Client: My target is an archaeal lipoate--protein ligase: MKNIKEVNGYSVGEIKASKYLRVVLRKKDDNVIEDIKIIGDFFAFPESAVDSLEDDLKGKTLEEALNIVEGYDVIFTGITKEDLKNAIKQAFKGGKNL
The starting antibody Fv is: VH: QVQLQESGPGLVKPSETLSLTCAVSGYSISNFYAWGWIRQPPGKGLEWIGSIDDDGETHYNPSLKSRVTISVDTSKNQFSLKLSSVTAADTAVYYCAGRGFEDFHFSNWGQGTLVTVSS VL: QSVLTQPPSVSAAPGQKVTISCSGSSSKIDLYVVSWYQQLPGTAPKRLIYDIDKRSSGIPDRFSGSKSGTSATLGITGLQTGDEADYYCGTKKRTVLEVFGGGTKLEIK

Structure prediction before any mutation:
């Protein structure tokens, strides 16, 4: 693996869509999400759904997290669910291209 | 190197509109991701006023939202603040600032300009 | 903003070290993105630290940042008289709202 972007022990995934998206997460046993935050300049409706999504992603493997995102009852403006899935993949794998 | 410079009247009467301009040099304003305004009342802390993204979308501090307008003029490489219906509580040093796409907080600040609201 | 709490002042002698705390609410402000600013007397704020623990270009390594839970910390070692300033933490709420701490005055005695 090449470069891993980290902030204070959290792995970071970033997507420059129409709006900026950053996912920060901490893994437990390299296997599951222990903690995650979804941050950026995008809009979500309802806004509370992002907080709910963060809570629902805790304790999940990458595959489980991606499935949850795909089916989640939220509408984004400035990013897409695919952007979010890609940011989570990037953060979970801990790398960016060199 | 990127430089930001605030300009505008240093004295504004109560109930009038405070109007400031930030001139950007050494960099195209369209290449930064967001541009914003922060103020600091004398002897007090920093308060974010609002920002404008490179696509023209604005974000305002809810406590000021009804009185704030931030706009950009890319042809002049400038952005501006208007704060309506000012009172003595709006007396502060006003800073303009900018940030890049990957920066969440302002990386570049102007030197600040004092605006006094007094009759 | 009252949502980020900093001590009003700290003091130390030249050559010593100091830490400055920044605490937020765990329900709304989680400090996953934190910056630190130095404001020397009569000057504009200068960003020292971004992304919790990353130094801005040209900032010496005696300035450091960290986070534990809902508290972020700026550390300054090898204190110099030129470090006497106000220090602010800043963070960003999910909805693009920027918030600053109340500021900490560092006195060098």
């Amino acid at each position: 693996m090449k470069n891993i972007k980290e902030v204070n022990g959290y792995s970071v995934g970033e997507i420059k869509a129409s709006k900026y998206l950053r996912v920060v997460l901490r893994k437990k046993d390299d296997n599951v999400i222990e903690d995650i935050k979804i941050i950026g300049d995008f809009f979500a409706f309802p806004e509370s759904a992002v907080d709910s999504l963060e809570d629902d992603l805790k304790g999940k493997t990458l595959e489980e997290a991606l499935n949850i995102v795909e089916g989640y009852d939220v509408i984004f403006t400035g990013i897409t669910k695919e952007d979010l899935k890609n940011a989570i993949k990037q953060a979970f794998k801990g790398g960016k291209n060199l | 190197q990127v430089q930001l410079q605030e300009s505008g009247p240093g004295l504004v009467k109560p109930s009038e509109t405070l109007s400031l301009t930030c001139a950007v040099s050494g960099y195209s304003i369209s290449n930064f991701y967001a541009w914003g305004w922060i103020r600091q009342p004398p002897g007090k802390g920093l308060e974010w006023i609002g920002s404008i993204d490179d696509d023209g979308e604005t974000h305002y501090n809810p406590s000021l939202k009804s009185r704030v307008t931030i706009s950009v003029d890319t042809s002049k490489n400038q952005f501006s603040l208007k704060l309506s219906s000012v009172t003595a509580a709006d007396t502060a040093v006003y800073y303009c600032a900018g940030r890049g796409f990957e920066d969440f907080h302002f990386s570049n600040w102007g030197q600040g300009t004092l605006v006094t609201v007094s009759s | 903003q009252s949502v980020l709490t900093q001590p009003p002042s700290v003091s130390a002698a030249p050559g010593q070290k100091v830490t400055i705390s920044c605490s937020g609410s765990s329900s709304k402000i989680d400090l996953y993105v934190v910056s630190w600013y130095q404001q020397l007397p009569g000057t504009a704020p200068k960003r020292l630290i971004y992304d919790i623990d990353k130094r801005s270009s040209g900032i010496p390594d005696r300035f450091s940042g960290s986070k534990s839970g809902t508290s972020a910390t700026l550390g300054i070692t090898g204190l110099q008289t030129g470090d006497e300033a106000d220090y602010y933490c800043g963070t960003k709420k999910r909805t693009v709202l920027e918030v600053f701490g109340g500021g900490t005055k560092l006195e060098i005695k």
How does it sit?

Consultant: Every structure and binding effect here is computed rather than measured. Numbering is sequential along each chain; HC and LC mark the binder's heavy and light chains, and unmarked residues are the target's.

HC Phe104 lies against Tyr20, Arg22, Ile39 and Gly40, while LC Tyr32 covers Tyr10, Val24 and Lys37. Around them, salt bridges join HC Asp53, HC Asp55 and HC Glu57 to Lys19, LC Asp51 to Arg22, and LC Arg94 to the target's helical Asp51 and Glu54.

Client: Tighter or looser binding after HC E102Y + LC D51E?

Consultant: Far looser, in the prediction. HC Glu102 in CDR-H3 starts near the like-charged Glu14, while LC Asp51 in CDR-L2 touches Val7 and pairs with Arg22. The candidate has no reliable pose, so contacts cannot explain the loss.

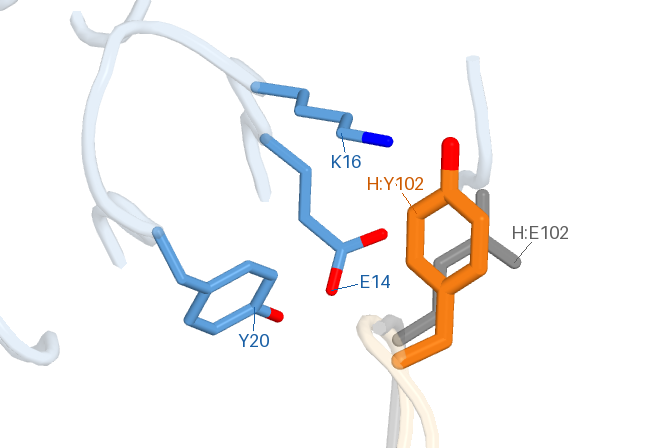
HC E102Y, old side chain gray and new orange, with target Glu14, Lys16 and Tyr20 in blue. Each close-up shows one of several predicted models, with close polar atoms joined by dashes; the description keeps to bonds found in a majority of the models.

Client: Describe how HC E102Q + LC D51W binds compared with the running best.

Consultant: It is predicted to bind far more weakly. No trustworthy pose emerges. Tryptophan cannot replace the salt bridge to Arg22, a plausible cost, though the two mutations are not separated.

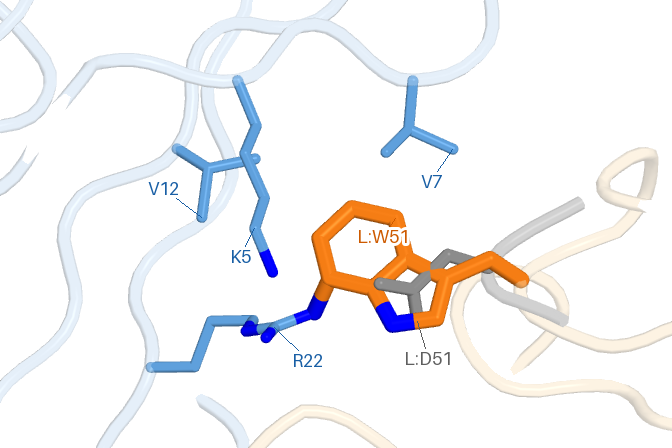
LC D51W with target Val7, Val12 and Arg22.

Client: True or false: HC E102G + LC Y32F + LC V96L weakens binding.

Consultant: False, predicted binding strengthens, and this becomes the running best. HC Gly102 removes the acid near Glu14 and hydrogen-bonds to Arg22 through its backbone. LC Phe32 in CDR-L1 gives up a hydrogen bond to Asp35 but adds Ile39 to its packing. LC Leu96 in CDR-L3 touches Asp41 as valine does, and LC Asp30 loses its bridge to Lys37. Less repulsion and more nonpolar contact may both help.

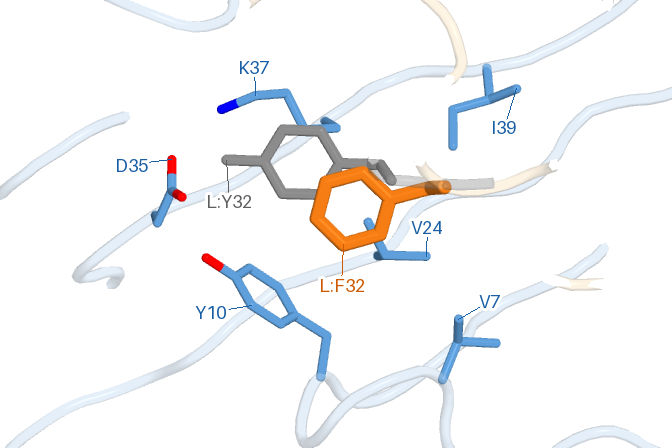
LC Y32F with target Tyr10, Val24, Asp35, Lys37 and Ile39.

Client: Tighter or looser after LC D53N + LC K92Q?

Consultant: Looser, as modelled. LC Asn53 in CDR-L2 still touches Asn8 but loses aspartate's hydrogen bond to its backbone. LC Lys92 in CDR-L3 only grazes Asp41 in the running best, and glutamine makes no lasting contact. Either loss could matter.

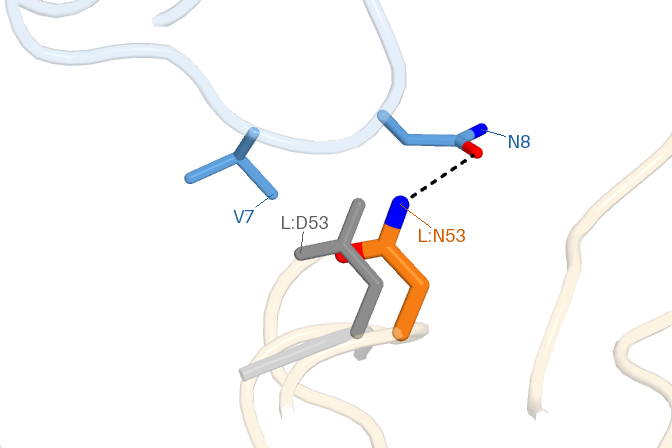
LC D53N with target Val7 and Asn8.

Client: How does HC F104A + LC Y50E + LC L96G compare with the running best?

Consultant: Computed binding is far weaker, with no dependable pose. Alanine removes the CDR-H3 ring lying on Tyr20, Arg22, Ile39 and Gly40, glycine removes the side chain against Asp41, and glutamate replaces a framework tyrosine touching Lys2. Lost packing is a likely cause.

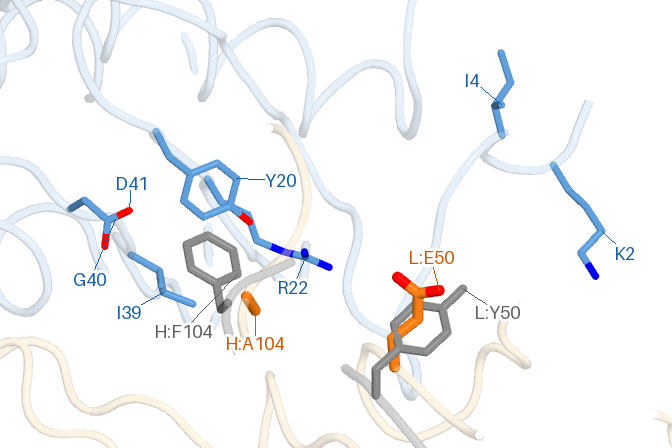
HC F104A + LC Y50E with target Lys2, Tyr20, Arg22 and Ile39.

Client: True or false: HC Y33Q + HC G102A + LC F32Y weakens binding.

Consultant: True, the predicted loss is large. HC Tyr33 in CDR-H1 packs against Lys16 and hydrogen-bonds to Asp41, whereas glutamine merely brushes them. HC Ala102 loses the backbone bond to Arg22, LC Tyr32 keeps only Ile39, and HC Phe104 leaves Gly40. Several patches seem to loosen together.

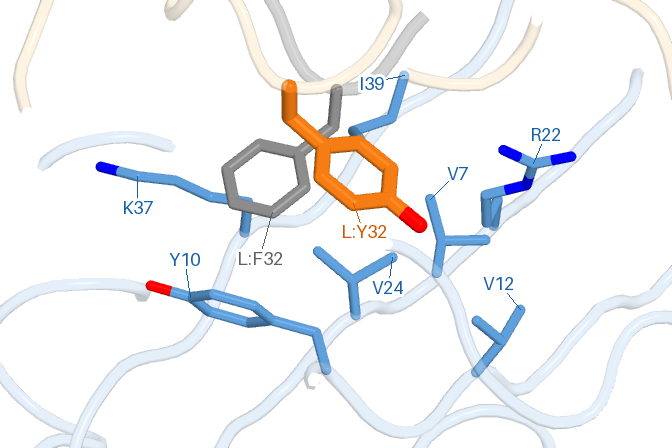
LC F32Y with target Tyr10, Val24, Lys37 and Ile39.

Client: Tighter or looser after HC Y33F + HC D55T + LC K54M?

Consultant: Looser, by prediction. Lacking the hydroxyl, HC Phe33 loses Asp41 and keeps Lys16. HC Thr55 in CDR-H2 trades a salt bridge with Lys19 for a hydrogen bond and packing, and LC Met54 in CDR-L2 drops the bond to Glu6's backbone. Together, these polar contacts appear worth keeping.

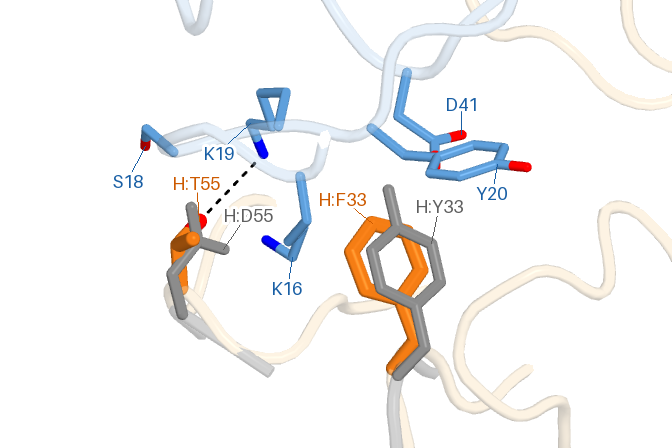
HC Y33F + HC D55T with target Lys16, Lys19 and Asp41.

Client: Describe HC W35A + HC G102E + LC R94K against the running best.

Consultant: It is expected to bind more weakly. HC Glu102 loses the backbone bond to Arg22. LC Lys94 in CDR-L3 keeps both helix salt bridges, but lacks arginine's bond to the Ile38 backbone and sits near the positive Lys37. Neither residue at HC 35 in CDR-H1 holds the target, so any effect there is probably indirect.

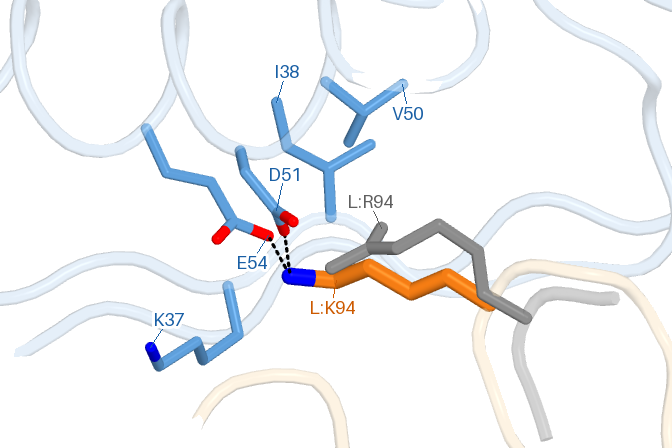
LC R94K with target Lys37, Ile38, Asp51 and Glu54.

Client: True or false: HC G102L + HC F104L + LC D30E weakens binding.

Consultant: True, it is modelled as far weaker, without a settled pose. Leucine may crowd Arg22 at HC 102 and cover less than the flat ring at HC 104. LC Asp30 in CDR-L1 only skims Ile39, so it has little contact to lose.

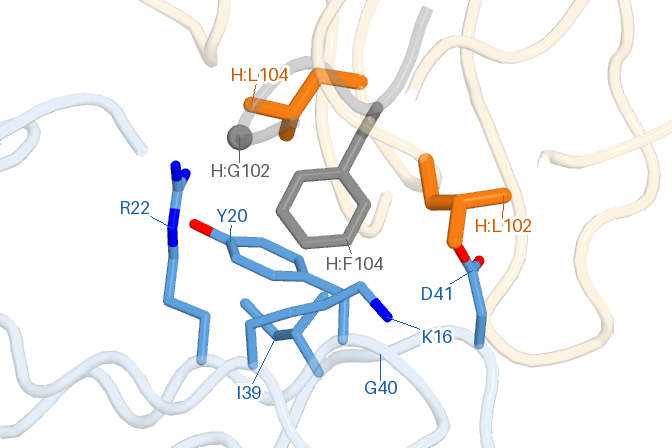
HC F104L + HC G102L laid onto the earlier design's pose, with target Tyr20, Arg22 and Ile39.

Client: Tighter or looser after HC D103W?

Consultant: Looser, the prediction says. HC Asp103 in CDR-H3 has no stable target contact, while tryptophan reaches Tyr20, Ile39 and Gly40. However, HC Phe101 loses Lys16 and HC Gly102 loses its bond to Arg22, suggesting that the bulk displaces its neighbours.

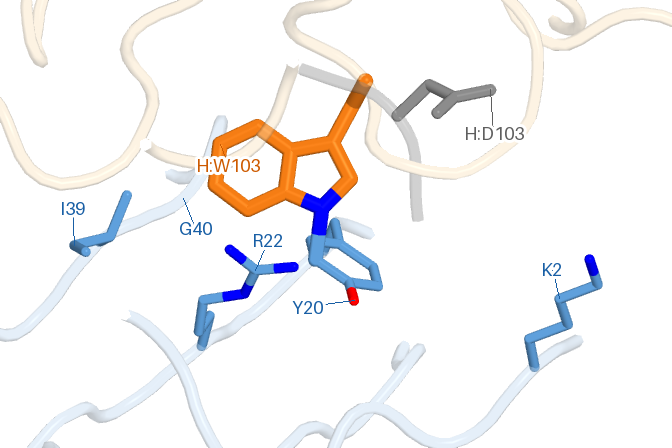
HC D103W with target Tyr20, Arg22, Ile39 and Gly40.

Client: How does HC D55Y + LC D30L + LC D51Y compare with the running best?

Consultant: Predicted binding is far weaker, and no convincing pose forms. The candidate removes acids paired with Lys19 and Arg22, along with the marginal LC Asp30. Losing charge pairing is a reasonable guess at the cause.

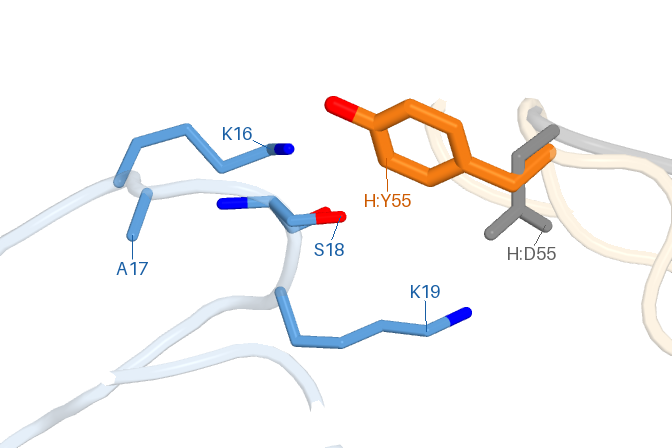
HC D55Y laid onto the earlier design's pose, with target Lys16, Ser18 and Lys19.

Client: True or false: LC F32E weakens binding.

Consultant: True, as computed. Glutamate keeps Lys37 and Ile39 but loses the ring's contacts with Tyr10 and Val24, and CDR-L2 lets go of Glu6 and Asn8. Despite the nearby lysine, this patch seems to prefer a nonpolar ring to an acid.

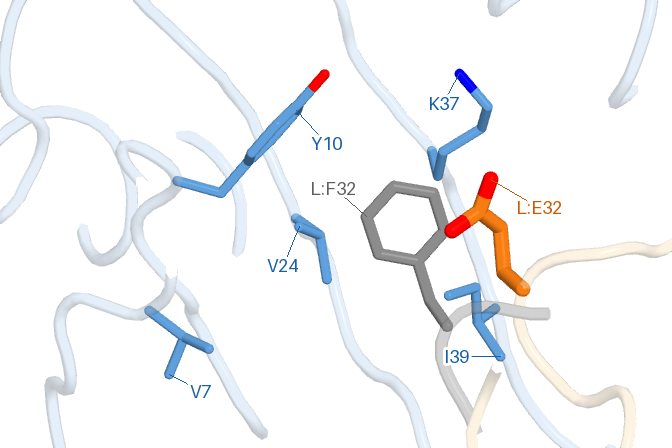
LC F32E with target Tyr10, Val24, Lys37 and Ile39.

Client: Tighter or looser after LC Y50E?

Consultant: Neither, really, in the prediction, so the running best stays. Tyrosine's packing against Lys2 becomes a salt bridge, which LC Asp51 joins, but HC Gly102 loses its bond to Arg22. Gains and losses may cancel. This points to HC F104A or LC L96G in the earlier candidate containing all three.

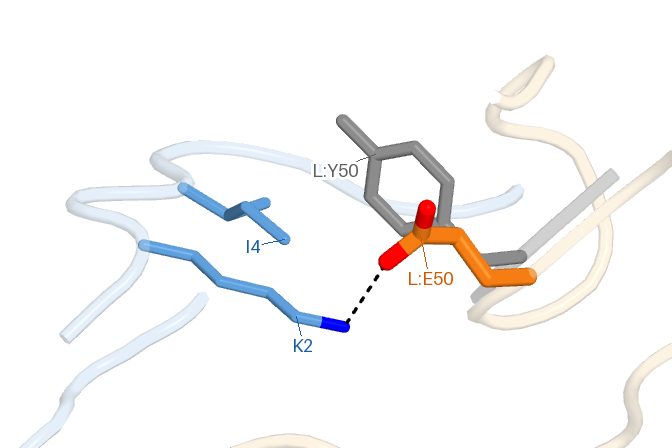
LC Y50E with target Lys2 and Ile4.

Client: Describe HC R99W + LC D51Y against the running best.

Consultant: It is computed to bind far more weakly, with no credible pose. HC Arg99 in CDR-H3 only grazes Asp41 in the running best, whereas LC Asp51 bridges to Arg22. That bridge is again suspect, though tryptophan's bulk could also hurt.

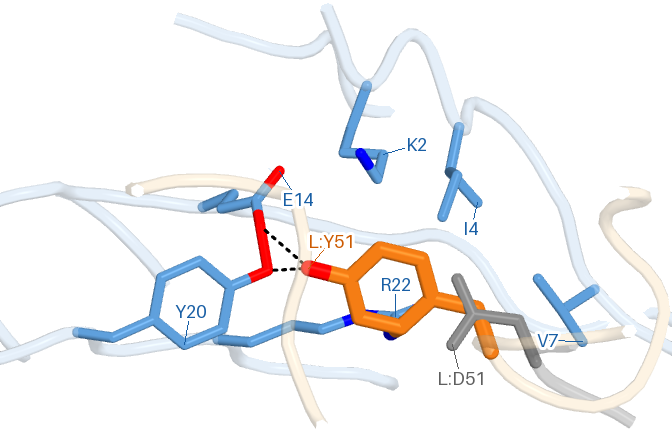
LC D51Y with target Val7, Tyr20 and Arg22.

Client: True or false: LC F32M + LC R94H weakens binding.

Consultant: True, predicted binding weakens. LC Met32 loses Ile39. LC His94 still touches Val50 and hydrogen-bonds to target Asp51, but forfeits the salt bridges and the Ile38 bond, probably because it is shorter and mostly uncharged. Hydrogen bonds to Arg22, Asn8 and Glu6 also disappear.

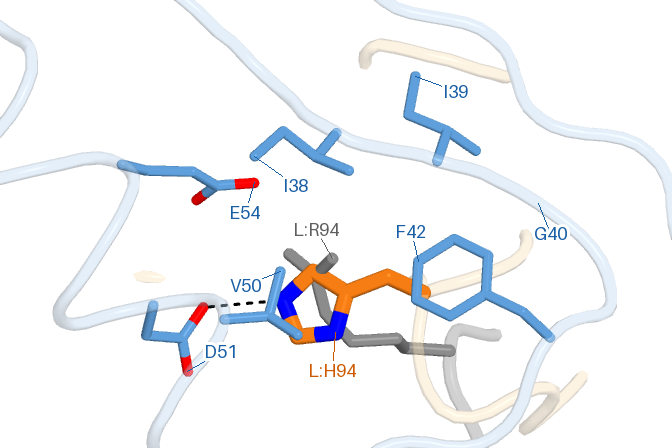
LC R94H with target Ile38, Val50, Asp51 and Glu54.

Client: Tighter or looser after HC D54Y + HC D103N?

Consultant: Looser, as modelled. HC Asp54 in CDR-H2 hardly reaches Lys16, while tyrosine hydrogen-bonds to the Ser18 backbone. Neither residue at HC 103 has a lasting target contact, so the contacts do not explain the decline.

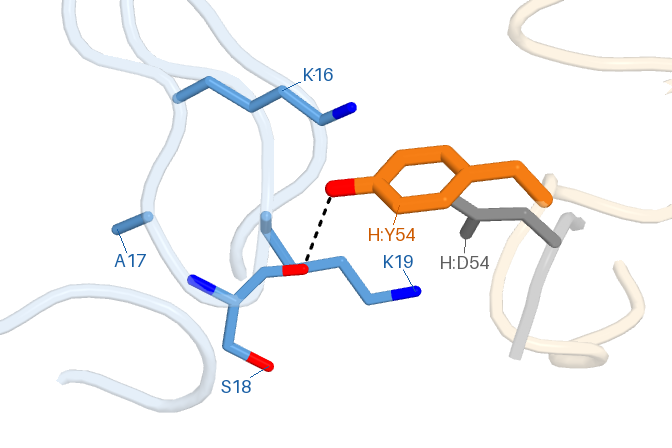
HC D54Y with target Lys16, Ala17, Ser18 and Lys19.

Client: How does HC E57D + LC E98W compare with the running best?

Consultant: It is predicted to bind more tightly and becomes the running best. HC Asp57 in CDR-H2 keeps the Lys19 bridge with a shorter side chain. LC 98 in CDR-L3 has no steady hold on the target before or after, yet LC Val33 gains Ile39 and LC Lys92 bonds to Gly40's backbone. Either mutation might help the loops settle.

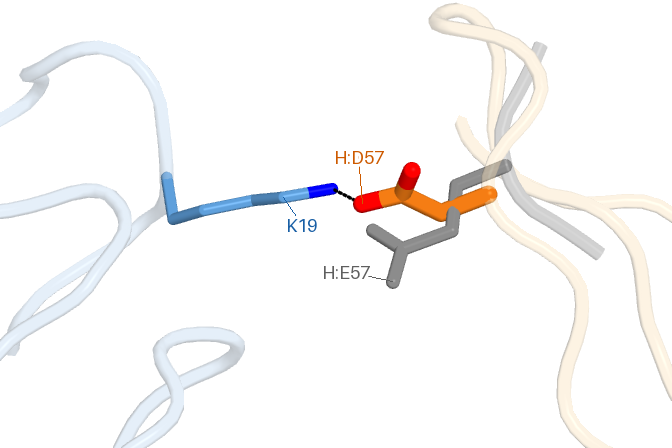
HC E57D with target Lys19.

Client: True or false: HC D54Y alone weakens binding.

Consultant: False, predicted binding strengthens, and the mutation is kept. Where aspartate has no stable contact, tyrosine bonds to the Ser18 backbone, presumably through its longer reach. HC Phe104 gains Asp41, while HC Phe101 loses Met1 and Tyr20. HC D103N may therefore explain the earlier decline, although the background also differs.

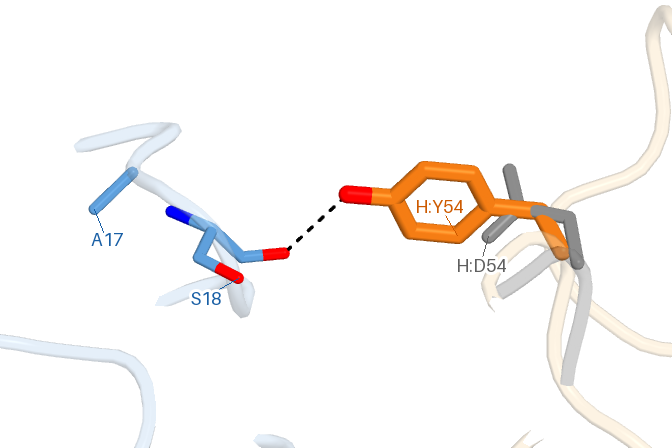
HC D54Y with target Ala17 and Ser18.

Client: Which design is best overall?

Consultant: The one carrying HC D54Y + HC E57D + HC E102G + LC Y32F + LC V96L + LC E98W. It is predicted to bind far more tightly than the start, with a confidently modelled interface: VH: QVQLQESGPGLVKPSETLSLTCAVSGYSISNFYAWGWIRQPPGKGLEWIGSIDYDGDTHYNPSLKSRVTISVDTSKNQFSLKLSSVTAADTAVYYCAGRGFGDFHFSNWGQGTLVTVSS VL: QSVLTQPPSVSAAPGQKVTISCSGSSSKIDLFVVSWYQQLPGTAPKRLIYDIDKRSSGIPDRFSGSKSGTSATLGITGLQTGDEADYYCGTKKRTLLWVFGGGTKLEIK

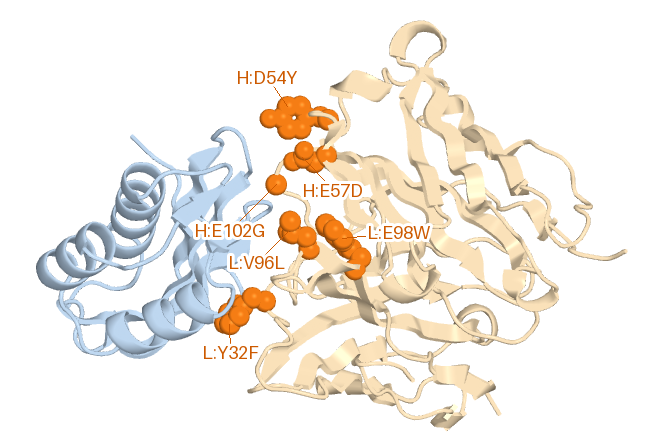
The final complex, target pale blue and binder pale orange, with side chains that differ from the start as orange spheres.

Client: What does this target want from a binder?

Consultant: The predictions favor phenylalanines at HC 104 and LC 32 over the strands around Ile39, with matched charges around them: aspartates at HC 53, 55 and 57 for Lys19, LC Asp51 for Arg22, and LC Arg94 for the acidic helix and the Ile38 backbone. They also favor glycine at HC 102 beside Arg22, tyrosines at HC 33 and 54 for Asp41 and Ser18, and LC Asp53 and LC Lys54 for the backbone of Asn8 and Glu6.

They disfavor an acid at LC 32 and bulk at HC 103, even bulk that adds contacts. Replacing LC Asp51, shrinking HC Phe104 and enlarging HC Gly102 also look best avoided, though that evidence comes only from combined mutations.